A phenylalanine stands out on one loop of the target, a TerD domain-containing protein: a large hydrophobic ring in a stretch of mostly small or polar residues. A two-helix minibinder of 63 residues is modelled against this surface. All structures here are predictions, and every outcome comes from comparing predicted interfaces, with nothing measured.

Target: MSGLNSGLNKGLGRVEVTLRWDPAPIGAPAHDLDIVAGVFTADEPYGAPVQLVHFGSRSPDGTITLHRDSRTGQGFGYDEAMTLELDRLAPRYARVVVGVAIQQGGGRLAFGDIANTGIRVREGYTDLLVHDFADVPDALAATVVEFTRDGAEGWAYRPISHGYDADPQTFATLLGSARP

Starting binder: NVARLRKEIEALEDQIYALLQKMRARRQRGDDDEEAEEADEERLEELYEARREVFEELEAELQ

This is the structural model for those sequences.
């Protein structure tokens, strides 16, 4: 039965997001970035997230998990990765927004202050989106991509690059406001 | 009892956030205390499991 498709309604199932950036120079405040994700219902897709993943956490239903592979490293760049199992989300969830926030504990730090920041969104071996934040150099946080579905339709994606002058906690509350 | 379950989730999320910030602060200052890191990781898993259980109960109440 493999190879039977009913058309263009097959959607994204499992997505991987990876984030890389260069560390701060020795003696400077650390560069510390986090991938953030919000999950929204079909009824309020632009409202407050019903599930939120930030700061190295996982979603309450376990479908979205954040990993930080280089938390103890002192070499080139740090990596953070997020796994989104979109096909396991309950039917009432219709929008997921992914963004990046920069920790502000050492004073103001914007994307333009951090070398070699890059984010990659993949399904399997297919790159869906690659983004370097060059369009938001003065932002402290930015949205990157949204995933949406309409009823029983499969998940689709769309880039959304909106910069915010917000600390990470405030940015988490604003994820729903980003519109394509 | 949706109101009680929402309150329980909020309390667990506050504890998760506080623990994550504690672990982040340890790493930023370069403190290589493996025993503390292991203890915090074990506590974090306990909190995640507790929140998942409450969330599943809340989801069942909302159906």

That ring is the target's Phe55, and it meets Tyr17 and Leu20 of the binder's first helix. The second helix, which has a Phe55 of its own, runs past target residues Gly56 to Asp61 and reaches Arg92 and Tyr93. Each mutant is made from the template, the best design so far, and compared with it.

## Mutant 1: R24L/Y48H

After R24L/Y48H, the binder is predicted to hold the target much more loosely than the template does. In the template, binder Arg24 forms salt bridges with target Asp32 and Asp34, while binder Tyr48 hydrogen-bonds to the backbone of target Gly56 and lies against Ser57 and Arg58. The mutant has no reliable pose. Leucine cannot pair with the aspartates, a plausible cause, but the two mutations are not separated here.

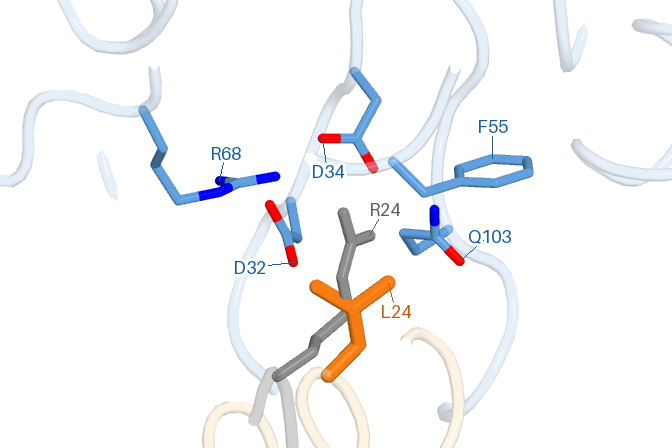
R24L near target Asp32, Asp34, Phe55, Arg68 and Gln103, with the old side chain gray, the new one orange and target residues blue. Dashes in these pictures mark polar contacts in a single prediction; the discussion ignores those that don't recur across predictions.

## Mutant 2: R27E/F55S

With R27E/F55S, the modelled binder grips the target worse. Binder Arg27 sits close to target Arg68, so glutamate might be expected to relieve a repulsion. Serine, however, removes the binder's Phe55 ring from target Gln51, Pro60 and Asp61. The lost packing may outweigh any electrostatic gain, though the pose is too uncertain to tell.

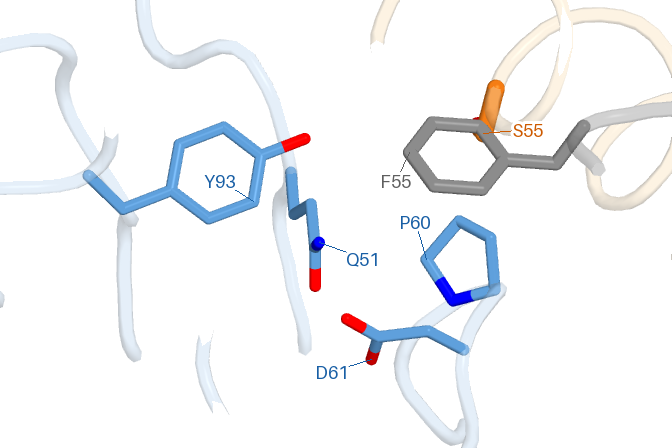
F55S beside target Gln51, Pro60, Asp61 and Tyr93.

## Mutant 3: Y48F/R51K

The predicted interaction between the target and the Y48F/R51K mutant is essentially unaffected. On the second helix, Phe48 still rests on target Ser57 and Arg58 but lacks the hydroxyl that bonded to Gly56. Lys51 keeps the arginine's hydrogen bond to the target's Arg58 backbone and its contact with Pro60.

Elsewhere, binder Arg6, Glu13 and Asp14 gain hydrogen bonds to target Ala48, His54 and Gln169, respectively, and binder Leu20 loses target Ser57. The Gly56 bond appears dispensable, or these gains offset it. The template stays.

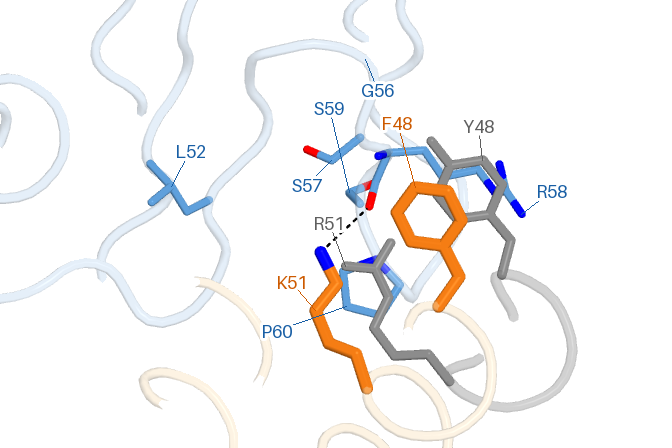
Y48F/R51K along target Leu52 and Gly56 through Pro60.

## Mutant 4: L20F/E59N

After L20F/E59N, the computed hold on the target is looser than the template's, and no clear pose emerges. Binder Leu20 fits against target Phe55, Gly56 and Ser57, where a rigid ring could be too bulky. Binder Glu59 makes a salt bridge with target Arg92 and a hydrogen bond with Tyr93, and asparagine is shorter and uncharged. Either mutation could be responsible.

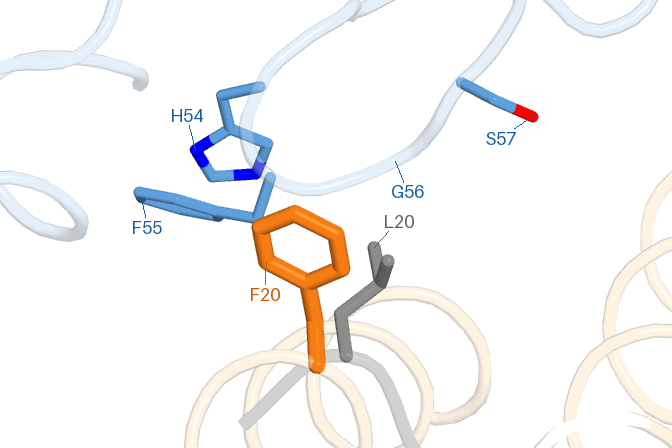
L20F against target His54, Phe55, Gly56 and Ser57.

## Mutant 5: R52E

With R52E, the binder's predicted grip is worse. Binder Arg52, on the second helix, only grazes target Pro60, yet the mutant cannot be placed reliably. The contacts do not explain this. Reversing the charge may act at longer range, or alter the already acidic helix itself.

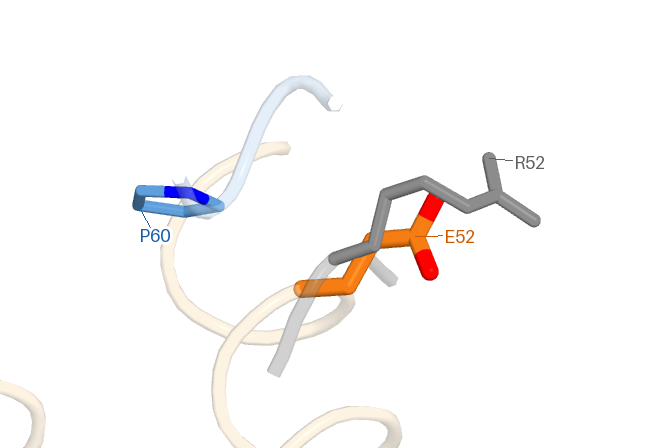
R52E near target Pro60.

## Mutant 6: Y17R/R51K

The modelled interaction with the Y17R/R51K mutant suffers, and its pose is uncertain. Binder Tyr17 lies against target Phe55 and Gln169 and hydrogen-bonds to the latter. Arginine replaces that flat ring with a flexible, charged chain. Since Lys51 preserves the contacts with target Arg58 and Pro60 in mutant 3, Y17R is the likelier cause, although it is not tested alone.

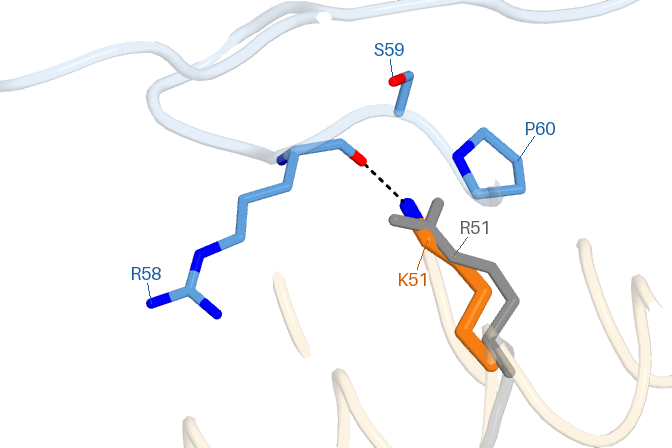
R51K beside target Arg58, Ser59 and Pro60.

## Mutant 7: E59L

After E59L, the binder is expected to hold on far more loosely than the template. Leucine can make neither the salt bridge to target Arg92 nor the hydrogen bond to Tyr93, and no dependable pose remains. This single mutation suggests that the carboxylate anchors the end of the second helix. It also offers an explanation for mutant 4, which loses the same charge.

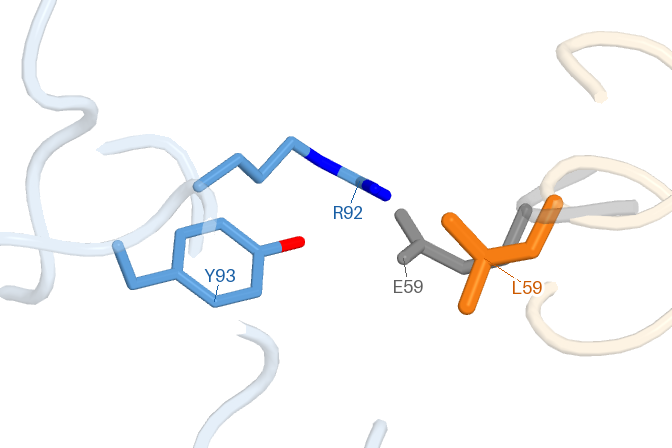
E59L near target Arg92 and Tyr93, with the mutant laid onto the template's pose.

## Mutant 8: R24V

With R24V, the modelled grip is much worse, and the binder has no settled placement. Arginine reaches from the first helix to target Asp32 and Asp34 and also leans on Gln103. Valine is short and nonpolar, so it probably leaves the acidic pair without a partner. A loss this large from position 24 alone suggests that R24L could account for mutant 1.

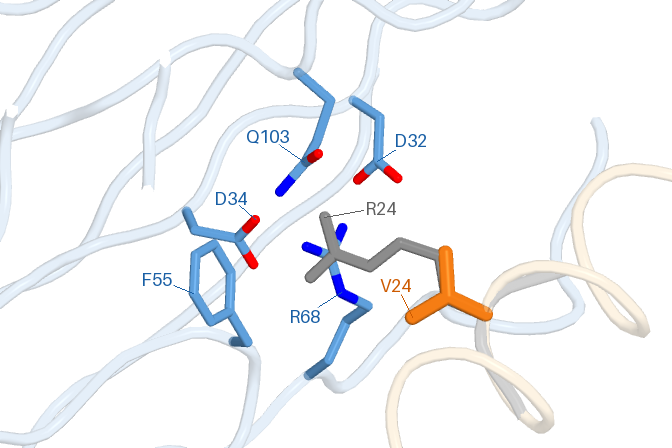
R24V near target Asp32, Asp34, Phe55, Arg68 and Gln103, with the mutant laid onto the template's pose.

## Mutant 9: D14G

The predicted interaction between the target and the D14G mutant benefits. Neither aspartate nor glycine makes a stable target contact from this first-helix position. The gains appear elsewhere: binder Arg6 forms a salt bridge with target Glu44, and binder Leu62 settles against target Arg92.

Glycine usually destabilizes a helix, and local contacts do not explain the improvement. Removing the side chain or its charge may let the binder seat a little differently. D14G is carried into the template.

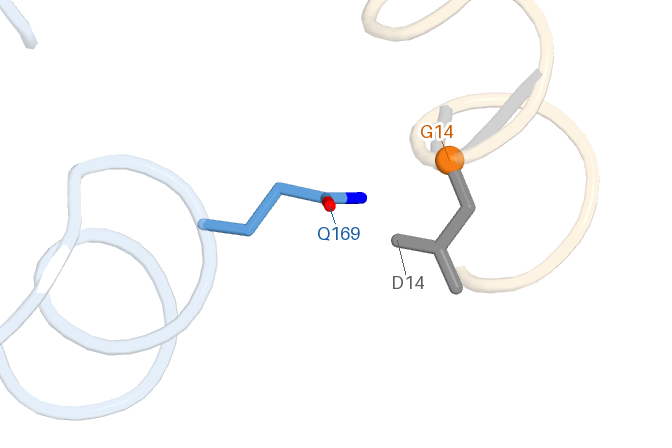
D14G near target Gln169, with the previous binder laid onto the new pose.

## Mutant 10: F55Y

After F55Y, the binder's computed hold is far looser than the new template's. Binder Phe55 nestles against target Gln51, Pro60 and Asp61, and tyrosine adds only a hydroxyl, yet the pose becomes unreliable. There may be no room for that oxygen, or no partner to repay its loss of water. Together with the serine of mutant 2, this points to a spot suited to a plain hydrophobic ring.

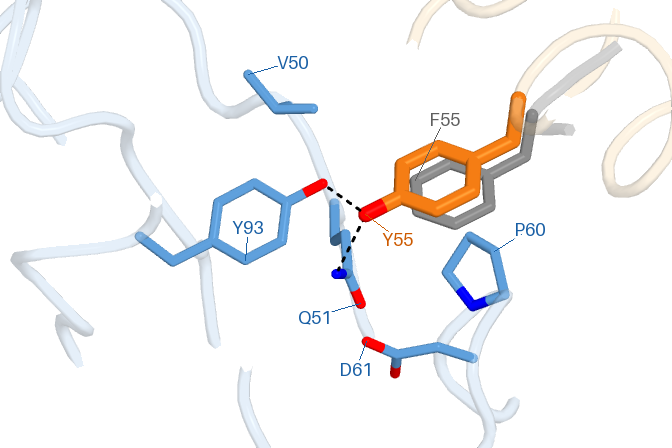
F55Y among target Val50, Gln51, Pro60, Asp61 and Tyr93.

## Mutant 11: L58T/E59D

With L58T/E59D, the binder is predicted to grip much worse, with no trustworthy pose. Binder Leu58 only brushes target Val50, while binder Glu59 bonds to target Arg92 and Tyr93 and rests against the tyrosine. Aspartate keeps the charge but is one carbon shorter, so reach may matter too. Threonine is also a poorer helix former than leucine and could share the blame.

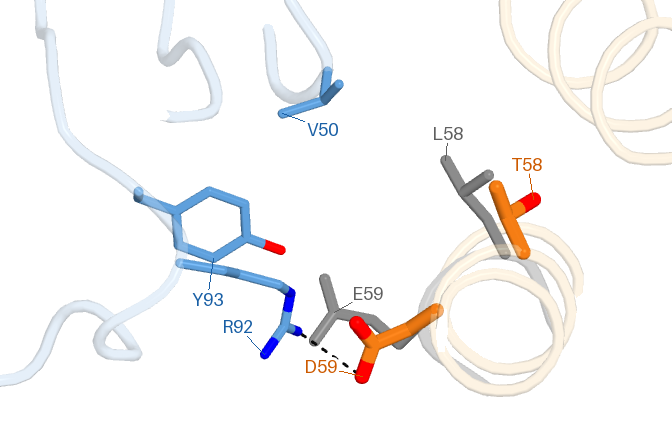
L58T/E59D beside target Val50, Arg92 and Tyr93.

## Mutant 12: E13R/R24A

The computed interaction with the E13R/R24A mutant suffers badly, and its placement is unresolved. Binder Glu13 has only a marginal contact with target Leu52, whereas alanine at 24 gives up the salt bridges to target Asp32 and Asp34. The result matches those for leucine and valine at 24, so it says little about Arg13.

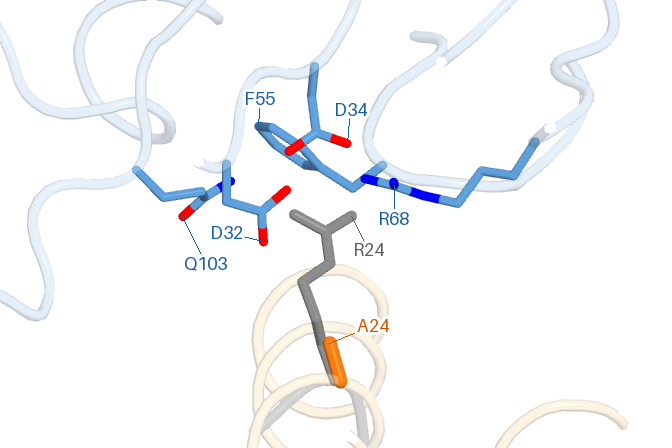
R24A near target Asp32, Asp34, Phe55, Arg68 and Gln103, with the mutant laid onto the template's pose.

## Mutant 13: Y17L/Q28H

After Y17L/Q28H, the modelled binder holds on more loosely than the template. Binder Tyr17 now spans target His54, Phe55 and Gln169 and hydrogen-bonds to Gln103, while leucine reaches only Phe55. Binder position 28 just skims target Asp32 as either glutamine or histidine. The Arg6 and Leu62 contacts gained in mutant 9 also disappear. The smaller footprint at 17 seems the likelier cause.

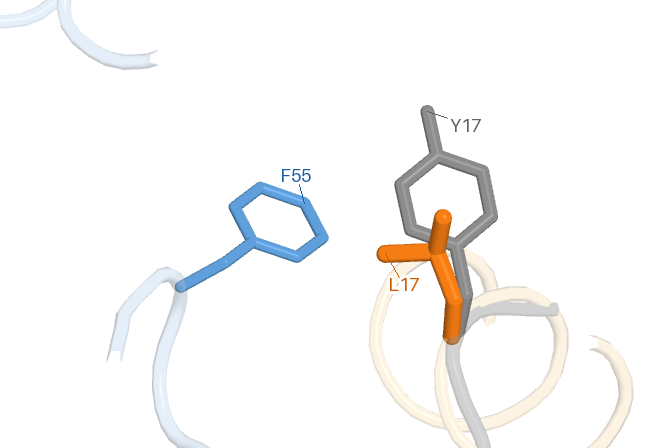
Y17L against target Phe55, with the previous binder laid onto the new pose.

## Mutant 14: L20A/Y48W

With L20A/Y48W, the predicted grip is better. Binder Leu20 lies against target Phe55, and alanine keeps only a light touch there. At binder position 48, the contact moves from target Ser57 with tyrosine to Arg58 with tryptophan.

A broad indole suits an arginine side chain, and a smaller residue at 20 may let the first helix settle more comfortably. Neither effect is isolated, and both mutations enter the template.

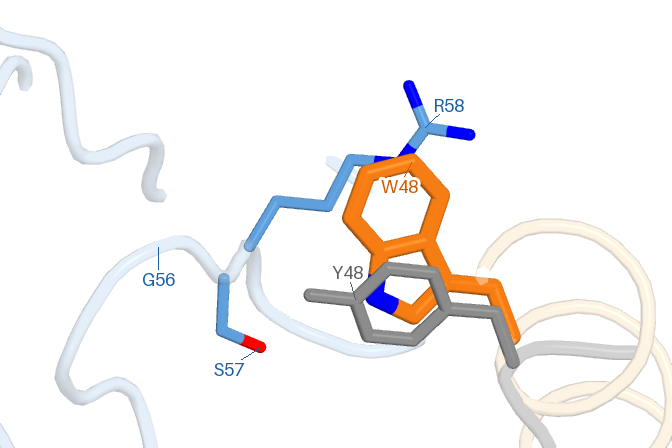
Y48W beside target Gly56, Ser57 and Arg58.

## Mutant 15: G14N/Y17T

The modelled interaction between the target and the G14N/Y17T mutant suffers. Binder Tyr17 covers target His54, Phe55, Pro168 and Gln169, but threonine makes no lasting contact. Asn14 also lacks the glycine's faint contact with Gln169.

Binder Arg6 loses its bonds to target Glu44 and Ala48, and binder Gln21 its bond to target Gln103, although binder Arg24 gains packing there. As with arginine and leucine at 17, losing the ring probably matters, but Asn14 may contribute.

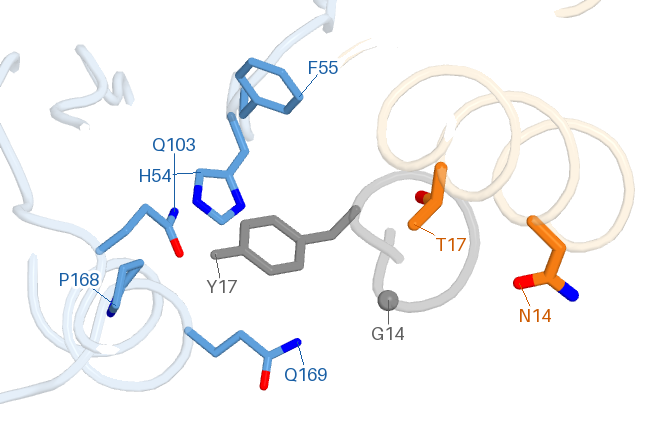
G14N/Y17T near target His54, Phe55, Gln103, Pro168 and Gln169.

## Mutant 16: E13H/W48H

After E13H/W48H, the binder is predicted to hold on much more tightly than the template. Binder Glu13 merely grazes target Leu52 and His54, whereas histidine lies along the strand formed by Val50, Gln51 and Leu52. A compact ring plausibly suits this partly hydrophobic strip better than a carboxylate. Binder His48 trades the tryptophan's contact with target Arg58 for a hydrogen bond to the Gly56 backbone.

Binder Arg6 gives up the target's Ala48 backbone but now hydrogen-bonds to Thr41, pairs with Asp43 and rests on Glu44. Binder Arg24 loses some packing on target Asp32. The histidines cannot be credited separately, though His48 is evidently acceptable here, which further implicates R24L in mutant 1. Both are kept.

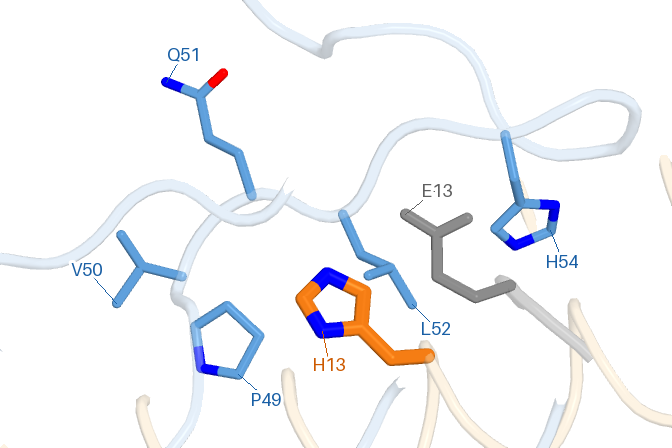
E13H along target Pro49, Val50, Gln51, Leu52 and His54.

## The resulting design

Mutant 16 is the best design overall and differs from the start by E13H/D14G/L20A/Y48H. Its interface is confidently modelled, and its predicted binding is far better than that of the starting binder.

Final binder: NVARLRKEIEALHGQIYALAQKMRARRQRGDDDEEAEEADEERLEELHEARREVFEELEAELQ

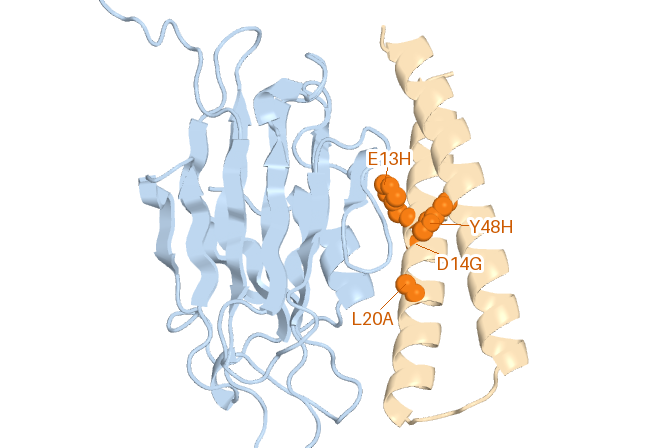
The final complex, with the target pale blue, the binder pale orange and the side chains that differ from the start as orange spheres.

## What this target wants

The predictions favor a charged anchor on each helix: arginine at binder position 24 for target Asp32 and Asp34, and glutamate at 59 for target Arg92 and Tyr93. They also favor phenylalanine at binder position 55, against target Gln51, Pro60, Asp61 and Tyr93. Single mutations support all three. Tyrosine at 17, covering target His54, Pro168, Gln169 and Ala172, is supported only by paired mutations.

Around these, the models prefer glycine at binder position 14 and, in combination with other changes, histidine at 13 for the target's Val50 to Leu52 strand and alanine at 20 beside target Phe55. Position 48 accommodates several aromatic side chains, with histidine in the best design. Position 51 appears to accept arginine or lysine for the target's Arg58 backbone. Binder Arg6 engages the target's acidic Asp43 and Glu44 loop in the improved designs, though it is never mutated.

The predictions argue against nonpolar residues at binder position 24, an uncharged or shortened side chain at 59, a hydroxyl-bearing residue at 55, loss of the ring at 17 and glutamate at 52.